The target is a DUF3343 domain-containing protein from Eubacteriales.

Target sequence: MRRVMIVCRSQTEALRCARLLQGAGIRGVLRKPPRDKRDNSCAWGVRIQSGDLSEAQRRMSEKNFAPARVYEFDDPDEGGQK

Starting antibody Fv, with VH and VL each numbered sequentially: VH: EVQLVESGGGLVQPGGSLRLSCAASGYTFTSSDIHWVRQAPGKGLEWIGGIDPKDGKTIFSPKFKGRFTISADTSKNTAYLQMNSLRAEDTAVYYCARQYDNEGMSYWGQGTLVTVSS VL: DIQMTQSPSSLSASVGDRVTITCRASSSINVISLHWYQQKPGKAPKLLIYSAFLLYSGVPSRFSGSRSGTDFTLTISSLQPEDFATYYCQQSSSGTTFGQGTKVEIK

Every structure and every effect on binding here is a computational prediction, not a measurement.

## Trial 1: VH Asp101→Tyr + VL Leu54→Tyr

For VH Asp101→Tyr + VL Leu54→Tyr, we'd expect much weaker binding than for the starting design, our reference until something beats it. In CDR-H3, VH Asp101 forms salt bridges with target Arg31 and Arg47. In CDR-L2, VL Leu54 rests against target helix residues Ala18 and Arg19. The tyrosines remove a charge and add bulk, but the variant cannot be placed reliably, and either could be responsible.

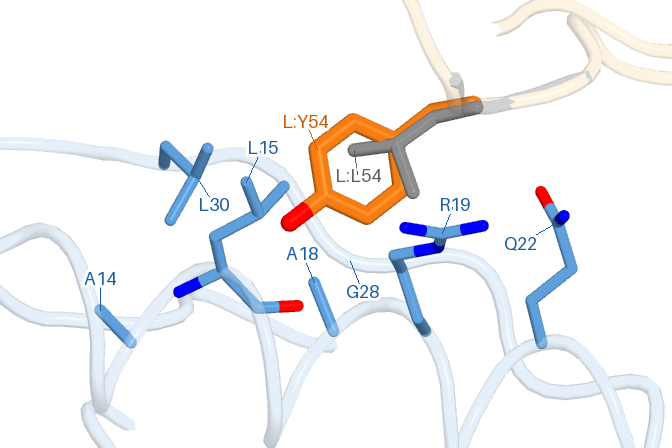
VL Leu54→Tyr overlaid on the reference pose, with the old side chain gray, the new one orange, and target residues including Ala18 and Arg19 blue. These views use one predicted model apiece and draw its polar contacts as dashes; the description keeps to bonds found in a majority of the models.

## Trial 2: VL Tyr50→Arg + Leu54→Ser

VL Tyr50→Arg + Leu54→Ser greatly weakens predicted binding. Framework residue VL Tyr50 normally hydrogen-bonds to the backbone of target Gly28. No dependable pose emerges, but arginine may disturb that bond, while serine offers the target helix little nonpolar surface.

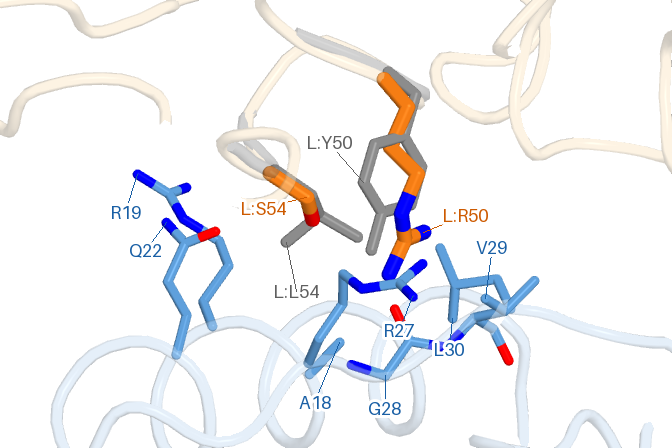
VL Tyr50→Arg + Leu54→Ser overlaid on the reference pose, near target Ala18, Arg19 and Gly28.

## Trial 3: VL Leu54→Gln

With VL Leu54→Gln, modelled binding drops sharply. Glutamine is close to leucine in size but brings a polar amide to target Ala18 and Arg19. Its placement is uncertain, though the result suggests that this patch prefers a hydrophobic partner.

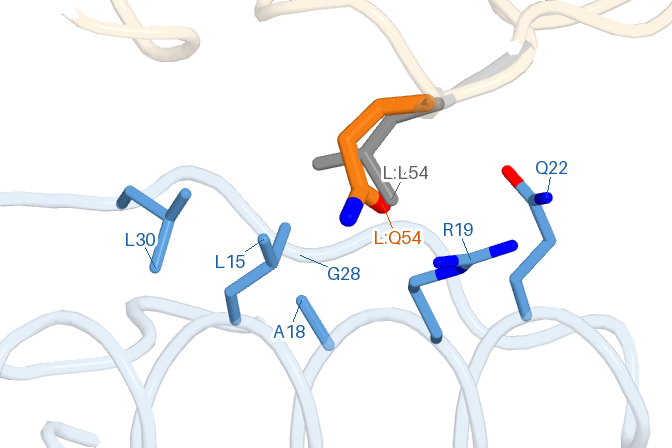
VL Leu54→Gln overlaid on the reference pose, near target Ala18, Arg19 and Gln22.

## Trial 4: VH Asp101→Glu + VL Phe53→Lys

Judged against the reference, the VH Asp101→Glu + VL Phe53→Lys variant's predicted hold is much looser. VL Phe53 lies against target Leu15 and Arg19, so lysine would trade aromatic packing for a positive charge beside an arginine. That looks harsher than lengthening an acid, but the pose is unresolved and the effects cannot be separated.

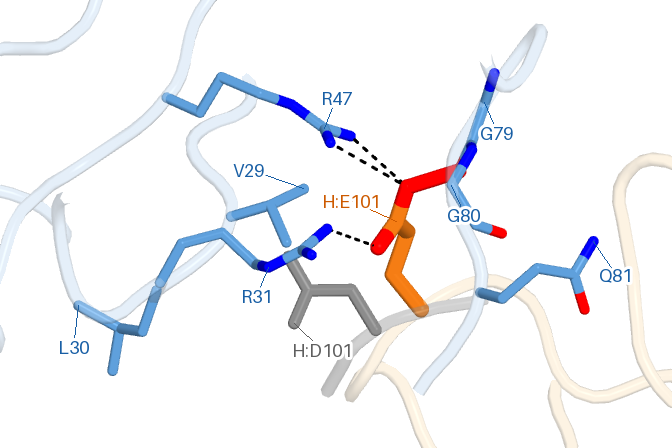
VH Asp101→Glu, with target residues including Arg31 and Arg47.

## Trial 5: VH Glu103→Tyr + VL Phe53→Trp

VH Glu103→Tyr + VL Phe53→Trp is predicted to underperform the reference by a wide margin. VH Glu103 makes a salt bridge with target Arg27 and touches target Val29. Losing that charge could hurt, as could crowding the helix with tryptophan. There is no trustworthy pose to settle it.

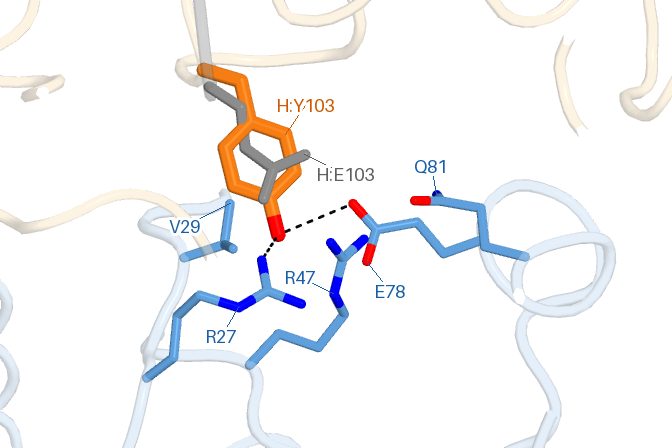
VH Glu103→Tyr, with target residues including Arg27 and Val29.

## Trial 6: VL Leu54→His

When VL Leu54→His is introduced into the reference, predicted binding is greatly weakened. The new contacts are uncertain, but a flat, polar ring is probably a poor substitute for leucine's branched hydrocarbon against target Ala18 and Arg19.

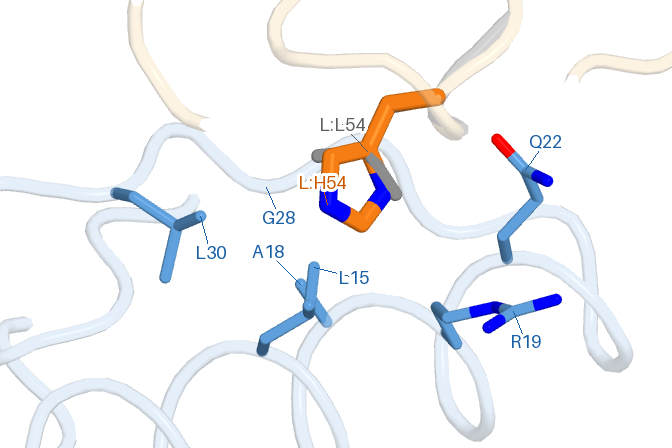
VL Leu54→His overlaid on the reference pose, near target Ala18, Arg19 and Gln22.

## Trial 7: VH Tyr100→Gly + VL Ser51→Thr

For VH Tyr100→Gly + VL Ser51→Thr, we'd expect weaker binding than the reference's. VH Tyr100 hydrogen-bonds to target Arg47 and Asp75 and leans on target Arg47 and Asp77, whereas VL Ser51 only grazes target Leu30. Removing the tyrosine side chain is the likelier cause, although neither mutation is tested alone and the variant lacks a clear pose.

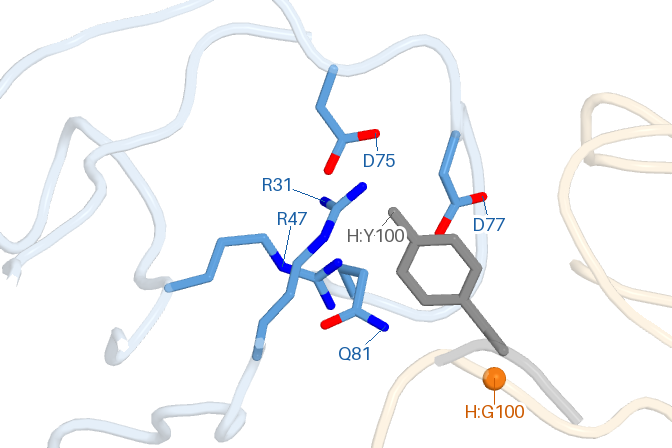
VH Tyr100→Gly overlaid on the reference pose, near target Arg47, Asp75 and Asp77.

## Trial 8: VH Arg98→Gln

VH Arg98→Gln greatly weakens computed binding. At the base of CDR-H3, the arginine forms a salt bridge with Asp77 in the target's C-terminal loop. The variant cannot be positioned with confidence, and glutamine may give up that attachment without supplying another.

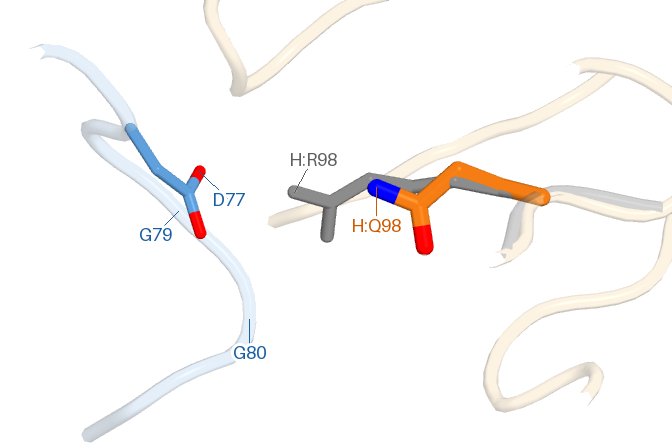
VH Arg98→Gln overlaid on the reference pose, near target Asp77, Gly79 and Gly80.

## Trial 9: VL Tyr56→Ser

With VL Tyr56→Ser, modelled binding holds about steady, and the reference stays. Both side chains merely brush target Arg27. Elsewhere, VH Val2 and VH Tyr107 lose their packing against target Gly79 and Gly80 respectively, apparently at little cost.

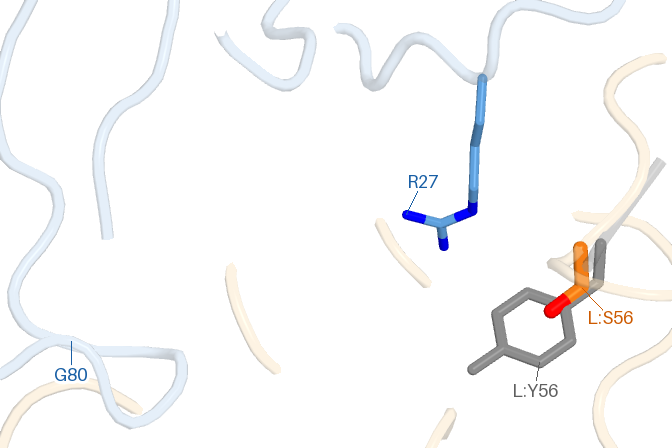
VL Tyr56→Ser, with target Arg27 and Gly80.

## Trial 10: VH Tyr27→Asn + Arg98→Asp

Against the reference, the VH Tyr27→Asn + Arg98→Asp variant's predicted hold is looser. VH Tyr27, in CDR-H1, skims target Asp77, Glu78 and Gly79. Aspartate at VH position 98 could turn attraction to this acidic stretch into repulsion, though paired mutations and an uncertain pose leave the cause open.

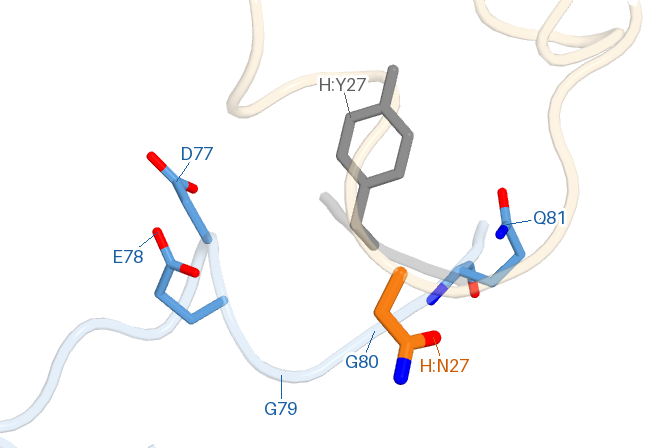
VH Tyr27→Asn, with target residues Asp77 through Gln81.

## Trial 11: VL Ile32→Val

VL Ile32→Val is predicted to outperform the reference and is carried forward. In CDR-L1, the isoleucine sits against target Gln11, Leu30 and Trp44. Valine, one carbon smaller, keeps the hydrophobic contacts with target Leu30 and Trp44.

Elsewhere, VH Tyr107 leaves target Gly80, and VL Phe53 loses its backbone hydrogen bond to target Gln22. Valine may fit more comfortably, but the contacts alone do not explain the gain.

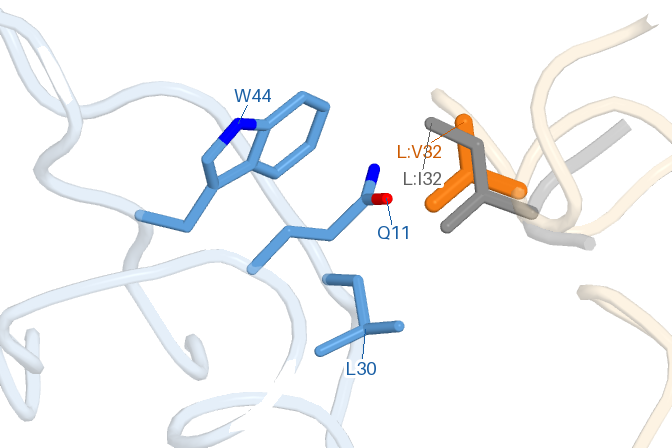
VL Ile32→Val, with target Gln11, Leu30 and Trp44.

## Trial 12: VH Asp33→Glu + Asp101→Leu

When VH Asp33→Glu + Asp101→Leu enters the new reference, predicted binding is greatly weakened. VH Asp33 has no consistent target contact, while VH Asp101 pairs with target Arg31 and Arg47. Leucine plausibly suits this basic patch poorly, but there is no reliable pose, and the CDR-H1 mutation could also matter.

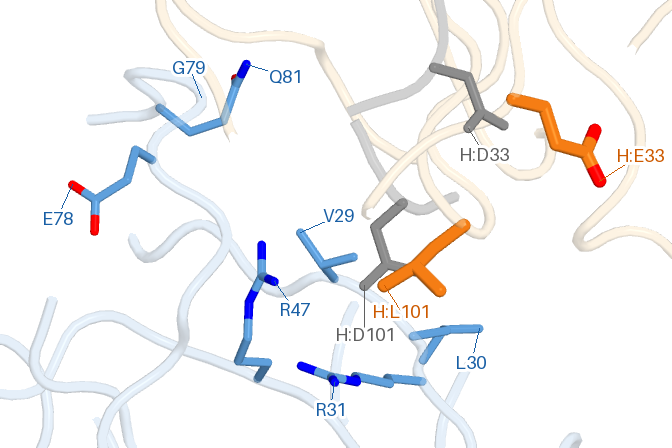
VH Asp33→Glu + Asp101→Leu, with target residues including Val29, Arg31 and Arg47.

## Trial 13: VL Ala52→Phe

VL Ala52→Phe greatly strengthens predicted binding and joins VL Val32 in the reference. Alanine makes no steady contact, and even phenylalanine only lightly touches target Leu15 and Arg19.

More happens elsewhere. VL Phe53 gains packing against target Ala18 and recovers its backbone hydrogen bond to target Gln22. VH Tyr27 settles against target Gly79, while VL Leu55 stops packing against target Gln22. The ring may therefore act indirectly, by seating CDR-L2 better on the helix.

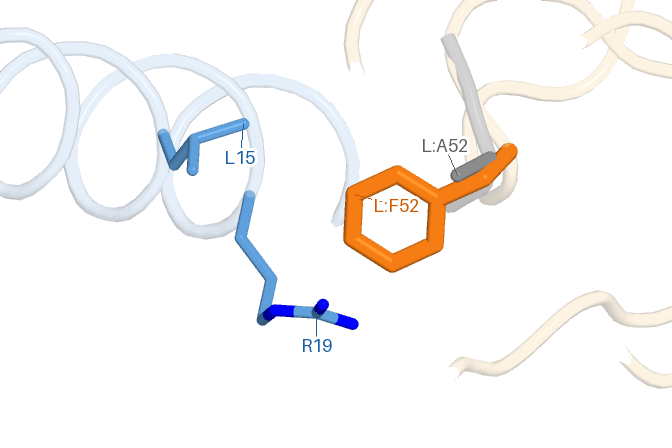
VL Ala52→Phe, with target Leu15 and Arg19.

## Trial 14: VL Leu54→Tyr

With VL Leu54→Tyr, modelled binding falls steeply. In the current reference, leucine nestles against target Ala18, Gln22 and Leu30. Tyrosine loses target Leu30 and reaches target Arg27 and Gly28, hydrogen-bonding to the glycine's backbone.

Meanwhile, VL Phe53 leaves target Leu15, VH Tyr27 leaves target Gly79, and VH Thr28 loses its hydrogen bond to target Pro76. The larger side chain seems to shift the wider interface, costing more than its new bond repays.

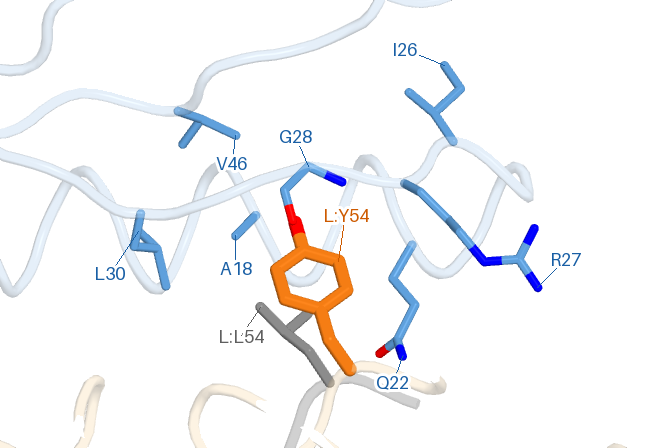
VL Leu54→Tyr, with target residues including Ala18, Gln22, Arg27, Gly28 and Leu30.

## Trial 15: VL Phe52→Leu + Phe53→Pro

Compared with the reference, the VL Phe52→Leu + Phe53→Pro variant's expected hold is much looser. Both rings beside target Leu15 and Arg19 disappear. Proline also constrains the backbone where VL Phe53 hydrogen-bonds to target Gln22. Either change could unseat the loop, though no clear pose shows how.

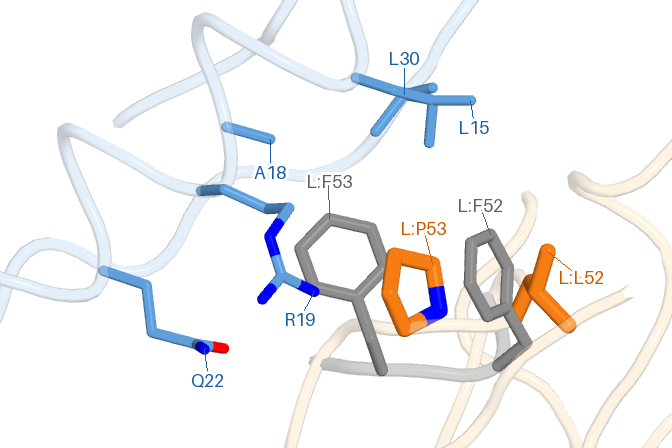
VL Phe52→Leu + Phe53→Pro, with target residues including Leu15, Ala18, Arg19 and Gln22.

## Trial 16: VH Arg98→His + Asp101→Glu

VH Arg98→His + Asp101→Glu is predicted to outperform the reference, and both mutations are kept. Histidine trades the salt bridge with target Asp77 for a hydrogen bond to the backbone of target Glu78 and packing against target Gly79. Glutamate still touches target Arg31, but the salt bridges to target Arg31 and Arg47 are gone.

VH Tyr27 gains packing against target Asp77 and Glu78, and VH Thr28 swaps its hydrogen bond to target Pro76 for packing. VH Tyr100 lets go of target Asp75 and Asp77. A better fit to the C-terminal loop may outweigh the lost salt bridges, although neither mutation can be credited alone.

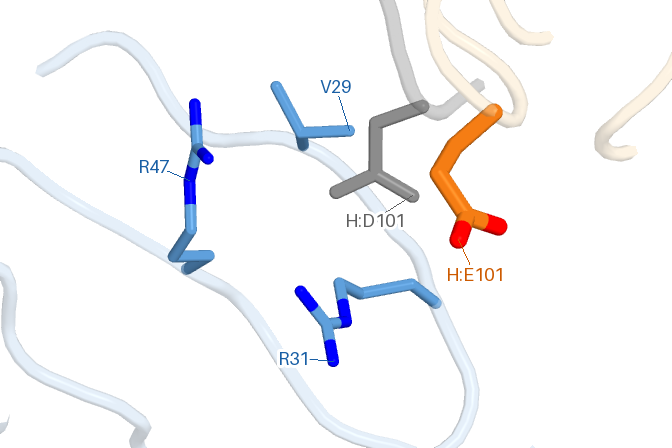
VH Asp101→Glu, with target Val29, Arg31 and Arg47.

## The final design

The best design combines VH Arg98→His + Asp101→Glu with VL Ile32→Val + Ala52→Phe. It is predicted to bind far better than the start, with a confidently modelled interface.

Final sequence: VH: EVQLVESGGGLVQPGGSLRLSCAASGYTFTSSDIHWVRQAPGKGLEWIGGIDPKDGKTIFSPKFKGRFTISADTSKNTAYLQMNSLRAEDTAVYYCAHQYENEGMSYWGQGTLVTVSS VL: DIQMTQSPSSLSASVGDRVTITCRASSSINVVSLHWYQQKPGKAPKLLIYSFFLLYSGVPSRFSGSRSGTDFTLTISSLQPEDFATYYCQQSSSGTTFGQGTKVEIK

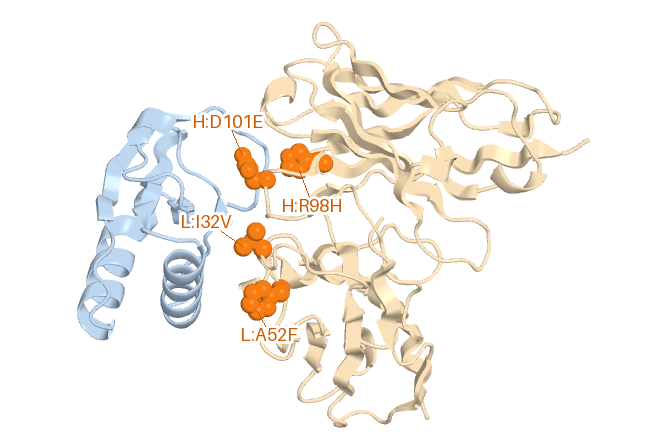
The whole final complex, with the target pale blue, the binder pale orange, and side chains that differ from the start as orange spheres.

## What this target wants

At the target helix, the predictions favor a hydrophobic CDR-L2, with phenylalanines at VL positions 52 and 53 and backbone hydrogen bonds to target Gln22. VL Leu54 is the clearest residue to keep, since glutamine, histidine and tyrosine each sharply reduce predicted binding. Lysine, tryptophan and proline at VL position 53 also look risky, though each appears only alongside another mutation. Against target Leu30 and Trp44, valine is favored over isoleucine at VL position 32.

Near target Arg31 and Arg47, the predictions favor keeping VH Tyr100 and an acid at VH position 101 rather than leucine or tyrosine, again on evidence from paired mutations.

At the target's C-terminal loop, they favor a side chain at VH position 98 that can engage it: arginine through a salt bridge, or histidine, alongside VH Glu101, through hydrogen bonding and packing. Glutamine and probably aspartate are best avoided there. The starting salt bridges appear replaceable when other contacts take over.